Client: My target is a bacterial DNA-binding protein, or possibly one domain of it. The site spans helices and neighbouring loops.

The target sequence is MVDVGKQIDYWRTGGDEDFAAAESLLEKDHLRHSLFFMHLAIEKMLKAHVTRQTRDVPPRIHNLIRLAEIAKLKLDEERKEFLREFGAYQLEGRYPDFVQVPVESGLARDEMSRAGEMLIWLKKQL

The starting minibinder is SELERLERELERSAEELRRMRARVLERAERSQGGDARLRELARLAEEIEDEFFQGRSDPDELIDHMETVVQYAEAILRQ

The predicted pose of the binder on its target:
Amino acid sequence: MVDVGKQIDYWRTGGDEDFAAAESLLEKDHLRHSLFFMHLAIEKMLKAHVTRQTRDVPPRIHNLIRLAEIAKLKLDEERKEFLREFGAYQLEGRYPDFVQVPVESGLARDEMSRAGEMLIWLKKQL
Amino acid sequence: SELERLERELERSAEELRRMRARVLERAERSQGGDARLRELARLAEEIEDEFFQGRSDPDELIDHMETVVQYAEAILRQ
Repeated sequence: MVDVGKQIDYWRTGGDEDFAAAESLLEKDHLRHSLFFMHLAIEKMLKAHVTRQTRDVPPRIHNLIRLAEIAKLKLDEERKEFLREFGAYQLEGRYPDFVQVPVESGLARDEMSRAGEMLIWLKKQL
Repeated sequence: SELERLERELERSAEELRRMRARVLERAERSQGGDARLRELARLAEEIEDEFFQGRSDPDELIDHMETVVQYAEAILRQ
């Protein structure tokens, strides 16, 4: 009974919305929250790919590499490294003492550019 | 059984986390604190390992966290 097309749209739209939220947070200098929403955007876009590949509801996991594997995406090593690095942003809210990097606006802007490029690529693969 | 599979995966992930923490600590010592990410990563790995020993966390979530930390550490250690 899963409507695959609606599920893909749900995840894709959710990813776009989270990226827009990350952009707004970056503009307001909420750098850590912006990075977290960049991660959510990528996670949701990967779940759109999982839905397309499996034709079923994606598993409730957050590991980006694992999602890409389930989606059977062909990632070069550079994109795999990006996903490995970005996965850590989801941990900051769950482990209060974990601080991944000193937060500077320049770093957050660089990460926004990288996340945006990944999202564009992921959407083209849908 | 599914429980046996989860227990084996959890143990494997915990062992991988422990090995990665050792590598992170070795790199941190050689850099003499020059990369703050290494100290924070070692602390996080220890915290997650404590969750594993306590046995109170959802196994699927714990595996997800362990894999994420190991993957992040791999990326940092290659830099």

Consultant: All structures and binding outcomes here come from a prediction model, not from measurement. Binder helix 3 lies across target N63, R84 and L91, while helix 2 covers the target loop carrying Y95 and F98. Each trial makes swaps in the parent sequence, meaning the best binder so far.

Client: What does Q71R/Y72F in helix 3 do?

Consultant: Predicted binding is greatly reduced, with no reliable pose. Binder Q71 hydrogen-bonds to target N63, and Y72 to target Q100. Arginine may be repelled by target R84, and phenylalanine lacks the hydroxyl, so either could be responsible.

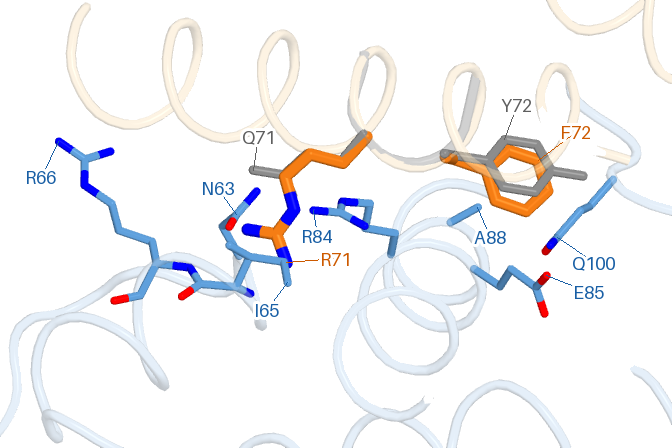
Q71R/Y72F is overlaid on the parent pose near target N63, R84 and Q100, with old side chains gray, new ones orange and target residues blue. Dashes in these pictures mark polar contacts in a single prediction; some don't hold up in repeat predictions, and the text doesn't count them.

Client: And E40R/D64Y, in helices 2 and 3?

Consultant: It ranks far worse. Binder E40 rests against target F98, and D64 hydrogen-bonds to the backbone of target H62 and N63. The variant cannot be placed confidently, perhaps because tyrosine fits that loop poorly.

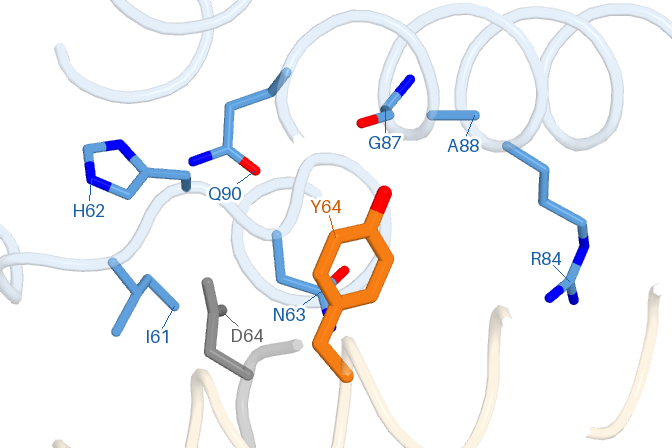
D64Y is shown with target I61, H62 and N63.

Client: What about E61D/Q71D in helix 3?

Consultant: Predicted binding is improved, and both swaps enter the parent sequence. D71 keeps glutamine's hydrogen bond to target N63 and its packing against I65 and R84, whose positive charge may suit aspartate. D61, previously without steady contact, grazes target R60, which gains a salt bridge to binder D58. Either swap could be helping.

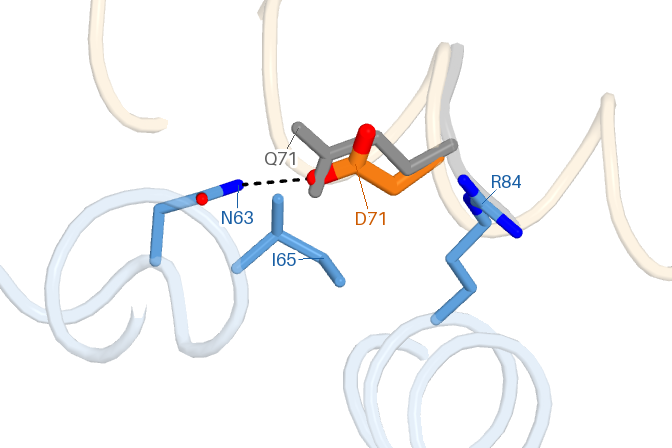
Q71D is shown with target N63, I65 and R84.

Client: How does Y72Q/A75I fare, further along that helix?

Consultant: It is a large predicted loss, without a dependable pose. Glutamine removes the ring lying against target E85, A88 and Q100, while isoleucine adds bulk where alanine skims the target.

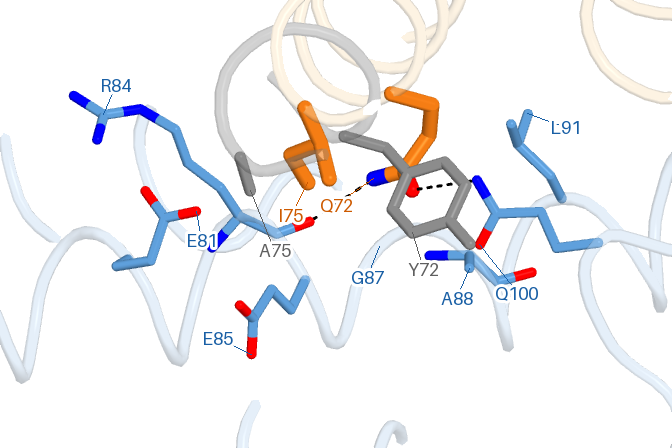
Y72Q/A75I appears with target E85, A88 and Q100.

Client: And T68S alone, in the middle of helix 3?

Consultant: Predicted affinity falls sharply, and placement becomes uncertain. T68 hydrogen-bonds to target N63 and nestles against G87 and L91. Serine keeps the hydroxyl, which suggests that threonine's methyl group supplies important packing.

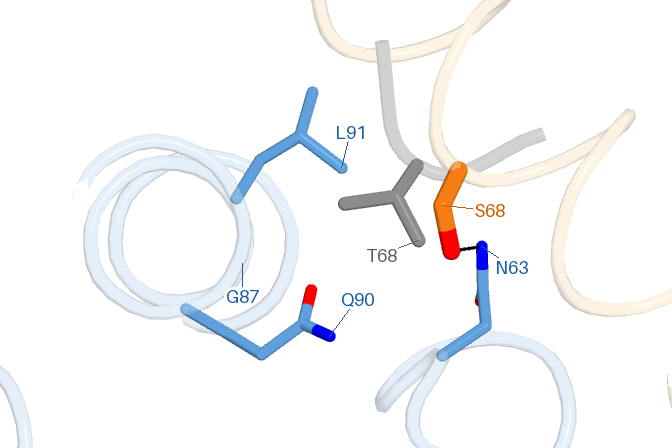
T68S appears with target N63, G87 and L91.

Client: What happens with R43W/H65Y, in helices 2 and 3?

Consultant: It comes out behind in the prediction. W43 loses arginine's hydrogen bond to the backbone of target D97. Y65 still touches target R94 and Y95, but without histidine's hydrogen bonds. A new salt bridge from binder E51 to target R94 apparently cannot compensate.

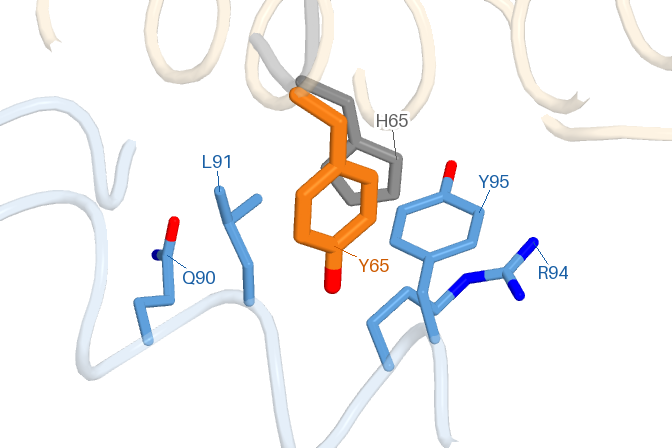
H65Y is drawn with target R94 and Y95.

Client: And L44Y/T68V, on the same helices?

Consultant: It ranks much worse, with no trustworthy pose. Binder L44 sits among target L91, Y95 and F98, where tyrosine may be too large. Valine mimics threonine's shape but cannot hydrogen-bond to target N63.

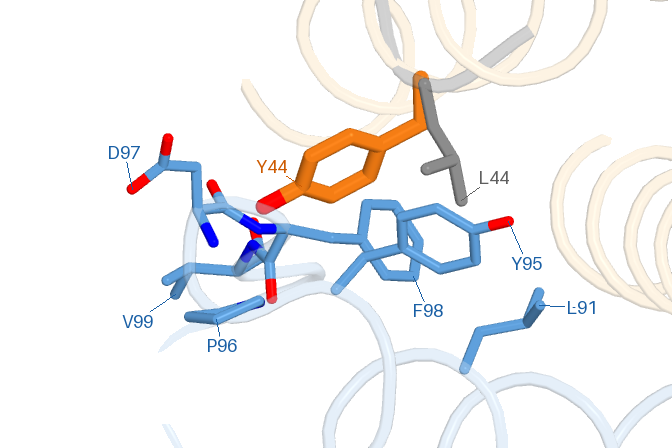
L44Y is overlaid on the parent pose near target L91, Y95 and F98.

Client: What about R37G/D64E?

Consultant: Predicted binding drops steeply, and no convincing pose emerges. Glycine removes the side chain touching target V101 and may loosen helix 2, while glutamate lengthens the acid facing target H62 and N63.

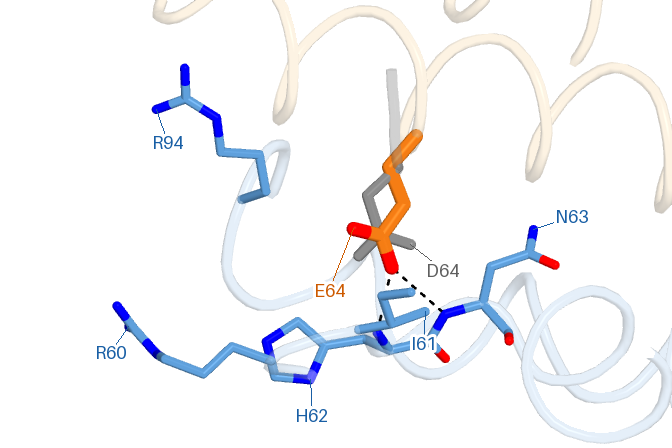
D64E is drawn with target I61, H62 and N63.

Client: How about H65K/T68L?

Consultant: This falls far behind in the prediction, with its pose unresolved. The parent residues hydrogen-bond to target R94, Y95 and N63. Leucine's side chain cannot do so, and lysine brings positive charge toward target R94.

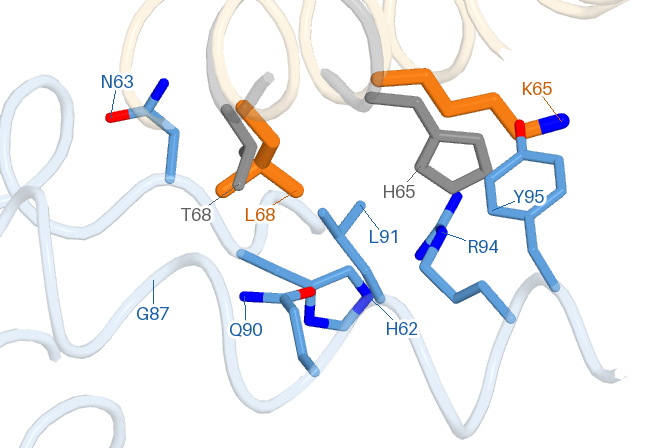
H65K/T68L is shown with target N63, L91, R94 and Y95.

Client: What does E51K/D71G do, in helices 2 and 3?

Consultant: Predicted affinity falls. K51 loses glutamate's hydrogen bond to target Y95. G71 gives up target N63 and I65 and only brushes R84. Binder L41 gains packing against target F98, seemingly too little to offset this.

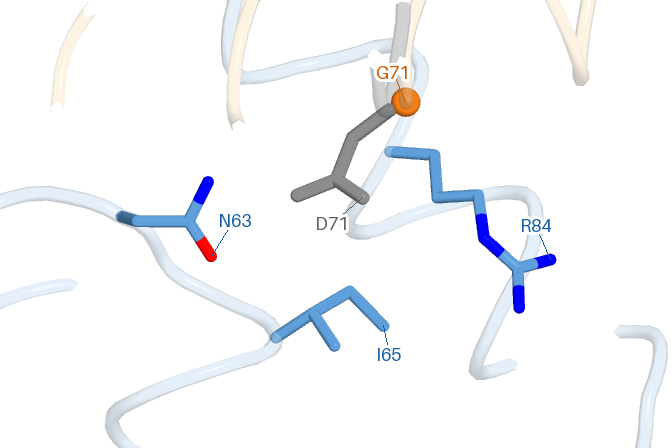
D71G appears with target N63, I65 and R84.

Client: And E9K/D64W, in helices 1 and 3?

Consultant: The predicted loss is large, and the binder has no reliable placement. Lysine reverses the charge that pairs with target R66, and tryptophan probably crowds the target loop where aspartate bonds.

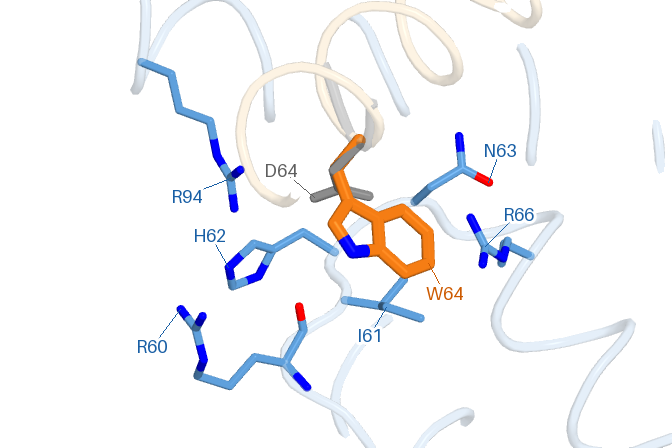
D64W is overlaid on the parent pose near target H62, N63 and R66.

Client: What about L41A/D64E?

Consultant: It ranks worse. In helix 2, A41 grazes target F98 as leucine does. E64 keeps the backbone hydrogen bonds, but binder E51 loses target Y95 and binder V69 loses target L91. The longer acid may shift the binder.

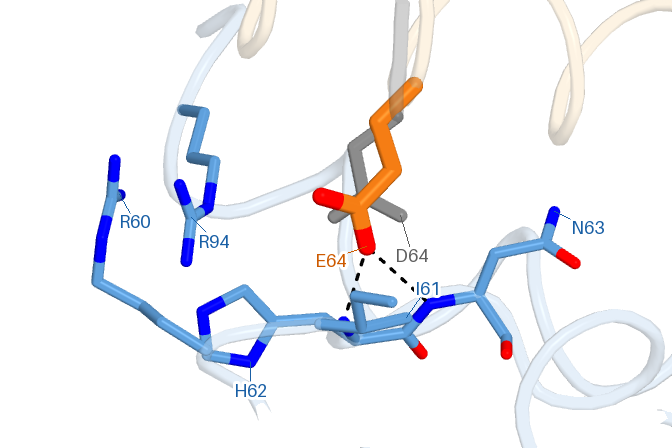
D64E is shown with target I61, H62 and N63.

Client: And E40I/D71E?

Consultant: Predicted binding is much reduced, leaving no credible pose. Isoleucine changes the contact with target F98, and glutamate extends the acid beside target N63 and R84. Similarly sized glutamine fits there, so length alone is an incomplete explanation.

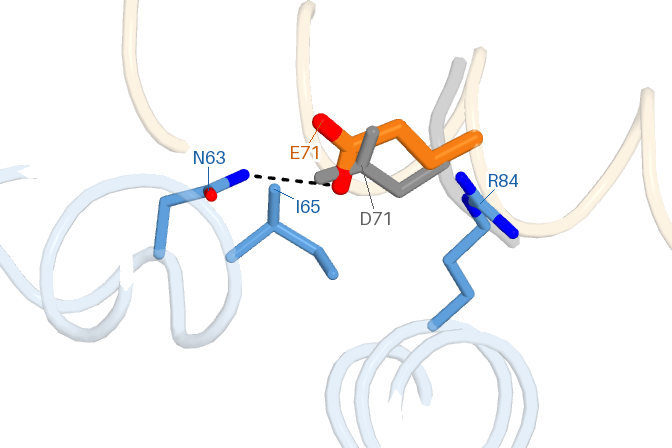
D71E is drawn with target N63, I65 and R84.

Client: How does H65T do by itself?

Consultant: Predicted affinity rises, and T65 joins the parent sequence. It keeps the hydrogen bond to target R94 and packing against Y95, though histidine's hydrogen bond to Y95 goes. A compact polar residue may fit more easily; the contacts alone don't explain the gain.

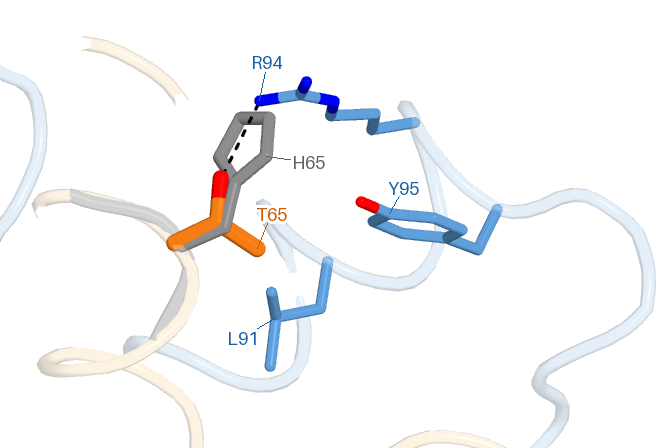
H65T appears with target L91, R94 and Y95.

Client: What about T68Q/E74W in helix 3?

Consultant: It ranks far worse. Q68 hydrogen-bonds to the backbone of target H62 instead of to N63, and leaves G87, while binder D71 loses target I65. W74 makes no lasting contact, whereas glutamate skims target R84. The longer glutamine may displace the helix.

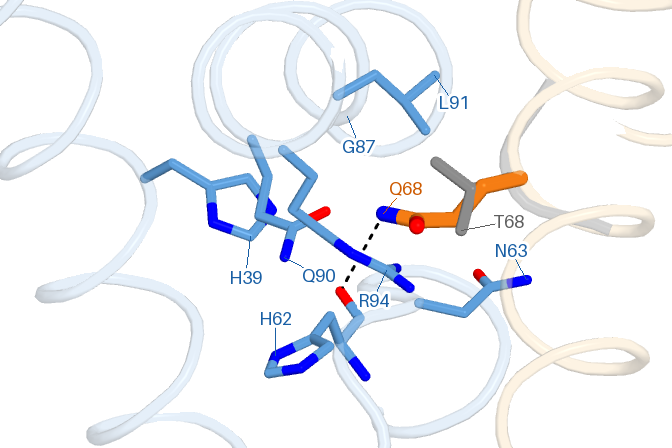
T68Q is shown with target H62, N63, G87 and L91.

Client: And E40R alone?

Consultant: Predicted binding is essentially unchanged, so the parent sequence stays. Arginine trades packing against target F98 for hydrogen bonds to the backbone of V99 and Q100. This points toward D64Y in the earlier pairing, although the parent differs.

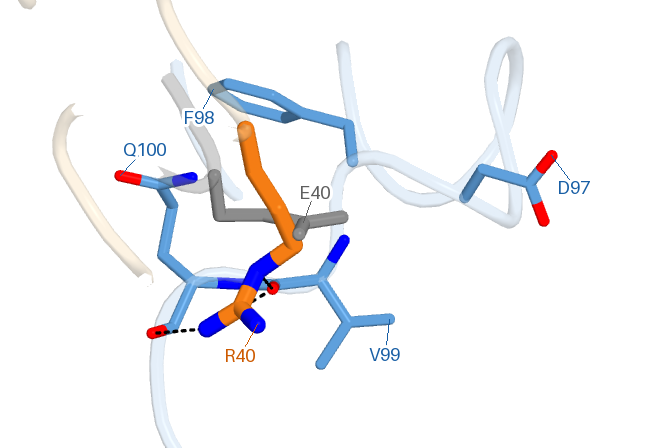
E40R is drawn with target F98, V99 and Q100.

Client: What does D64S/A75G do?

Consultant: It brings a large predicted loss and an uncertain pose. Serine may not reproduce aspartate's hydrogen bonds to the target backbone, and glycine may weaken helix 3.

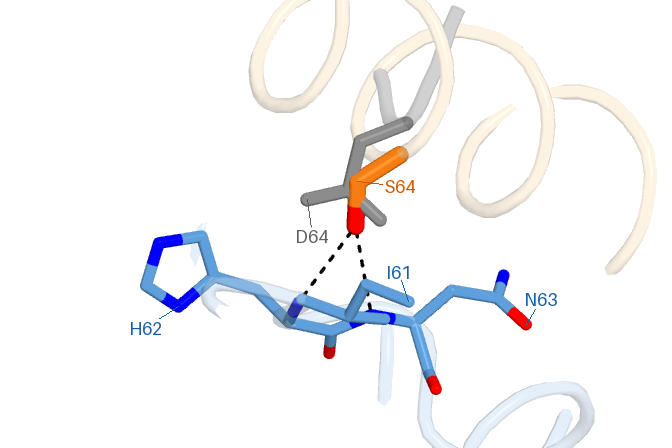
D64S appears with target I61, H62 and N63.

Client: How about R37P/A75V?

Consultant: It ranks about level and is not kept. V75 packs more fully than alanine against target E81, R84 and E85. However, P37 retains little of arginine's contact with target Q100, binder E40 leaves target F98, and binder Q79 loses its hydrogen bond to target E85. These effects may cancel.

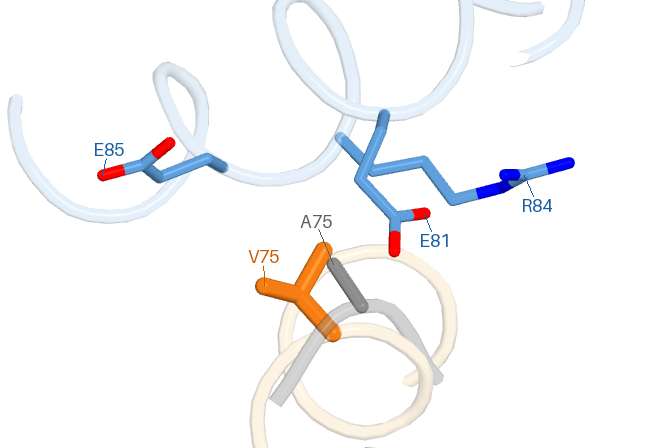
A75V is shown with target E81, R84 and E85.

Client: And D50R/D60A, in helices 2 and 3?

Consultant: It comes out ahead in the prediction, and both swaps are kept. Neither position touches the target steadily before or after, so contacts don't explain this. Reducing the binder's negative charge or stabilizing its helices might contribute.

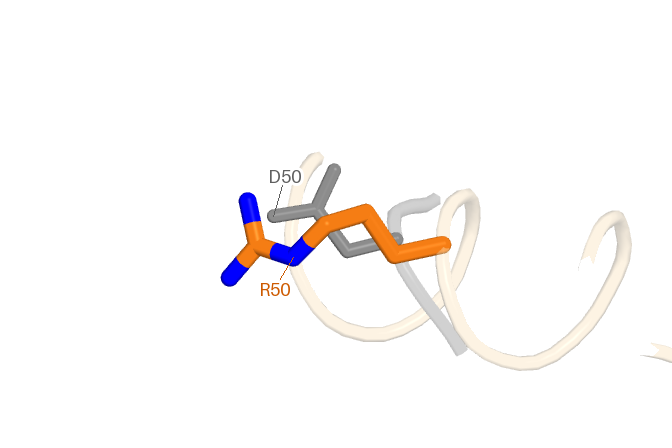
D50R is shown with no target residue close enough to draw.

Client: Which design is best overall?

Consultant: The one carrying D50R/D60A/E61D/H65T/Q71D, which ranks far better than the start and has a confidently predicted interface.

Its sequence is SELERLERELERSAEELRRMRARVLERAERSQGGDARLRELARLAEEIEREFFQGRSDPADLIDTMETVVDYAEAILRQ

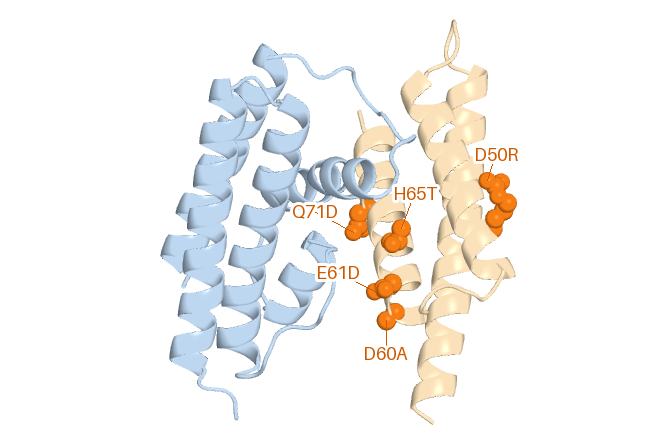
The final complex shows the target pale blue, the binder pale orange and the swapped side chains as orange spheres.

Client: What does this target want from a binder?

Consultant: The predictions favor compact polar side chains along binder helix 3: aspartate at 64 for the backbone of target H62 and N63, threonine at 65 for target R94, threonine at 68 for target N63 and L91, and aspartate at 71 between target N63 and R84. Around them, binder L44, I48, V69 and Y72 supply nonpolar and aromatic packing over target A88, L91, Y95 and F98. Binder E67 and R78 pair with target R66 and E81.

They disfavor replacing T68, even with serine. Every variant altering binder D64, L44 or Y72, or placing arginine, glutamate or glycine at 71, also ranks worse, though paired swaps blur the blame. Binder position 40 tolerates arginine, and positions outside the interface are worth exploring.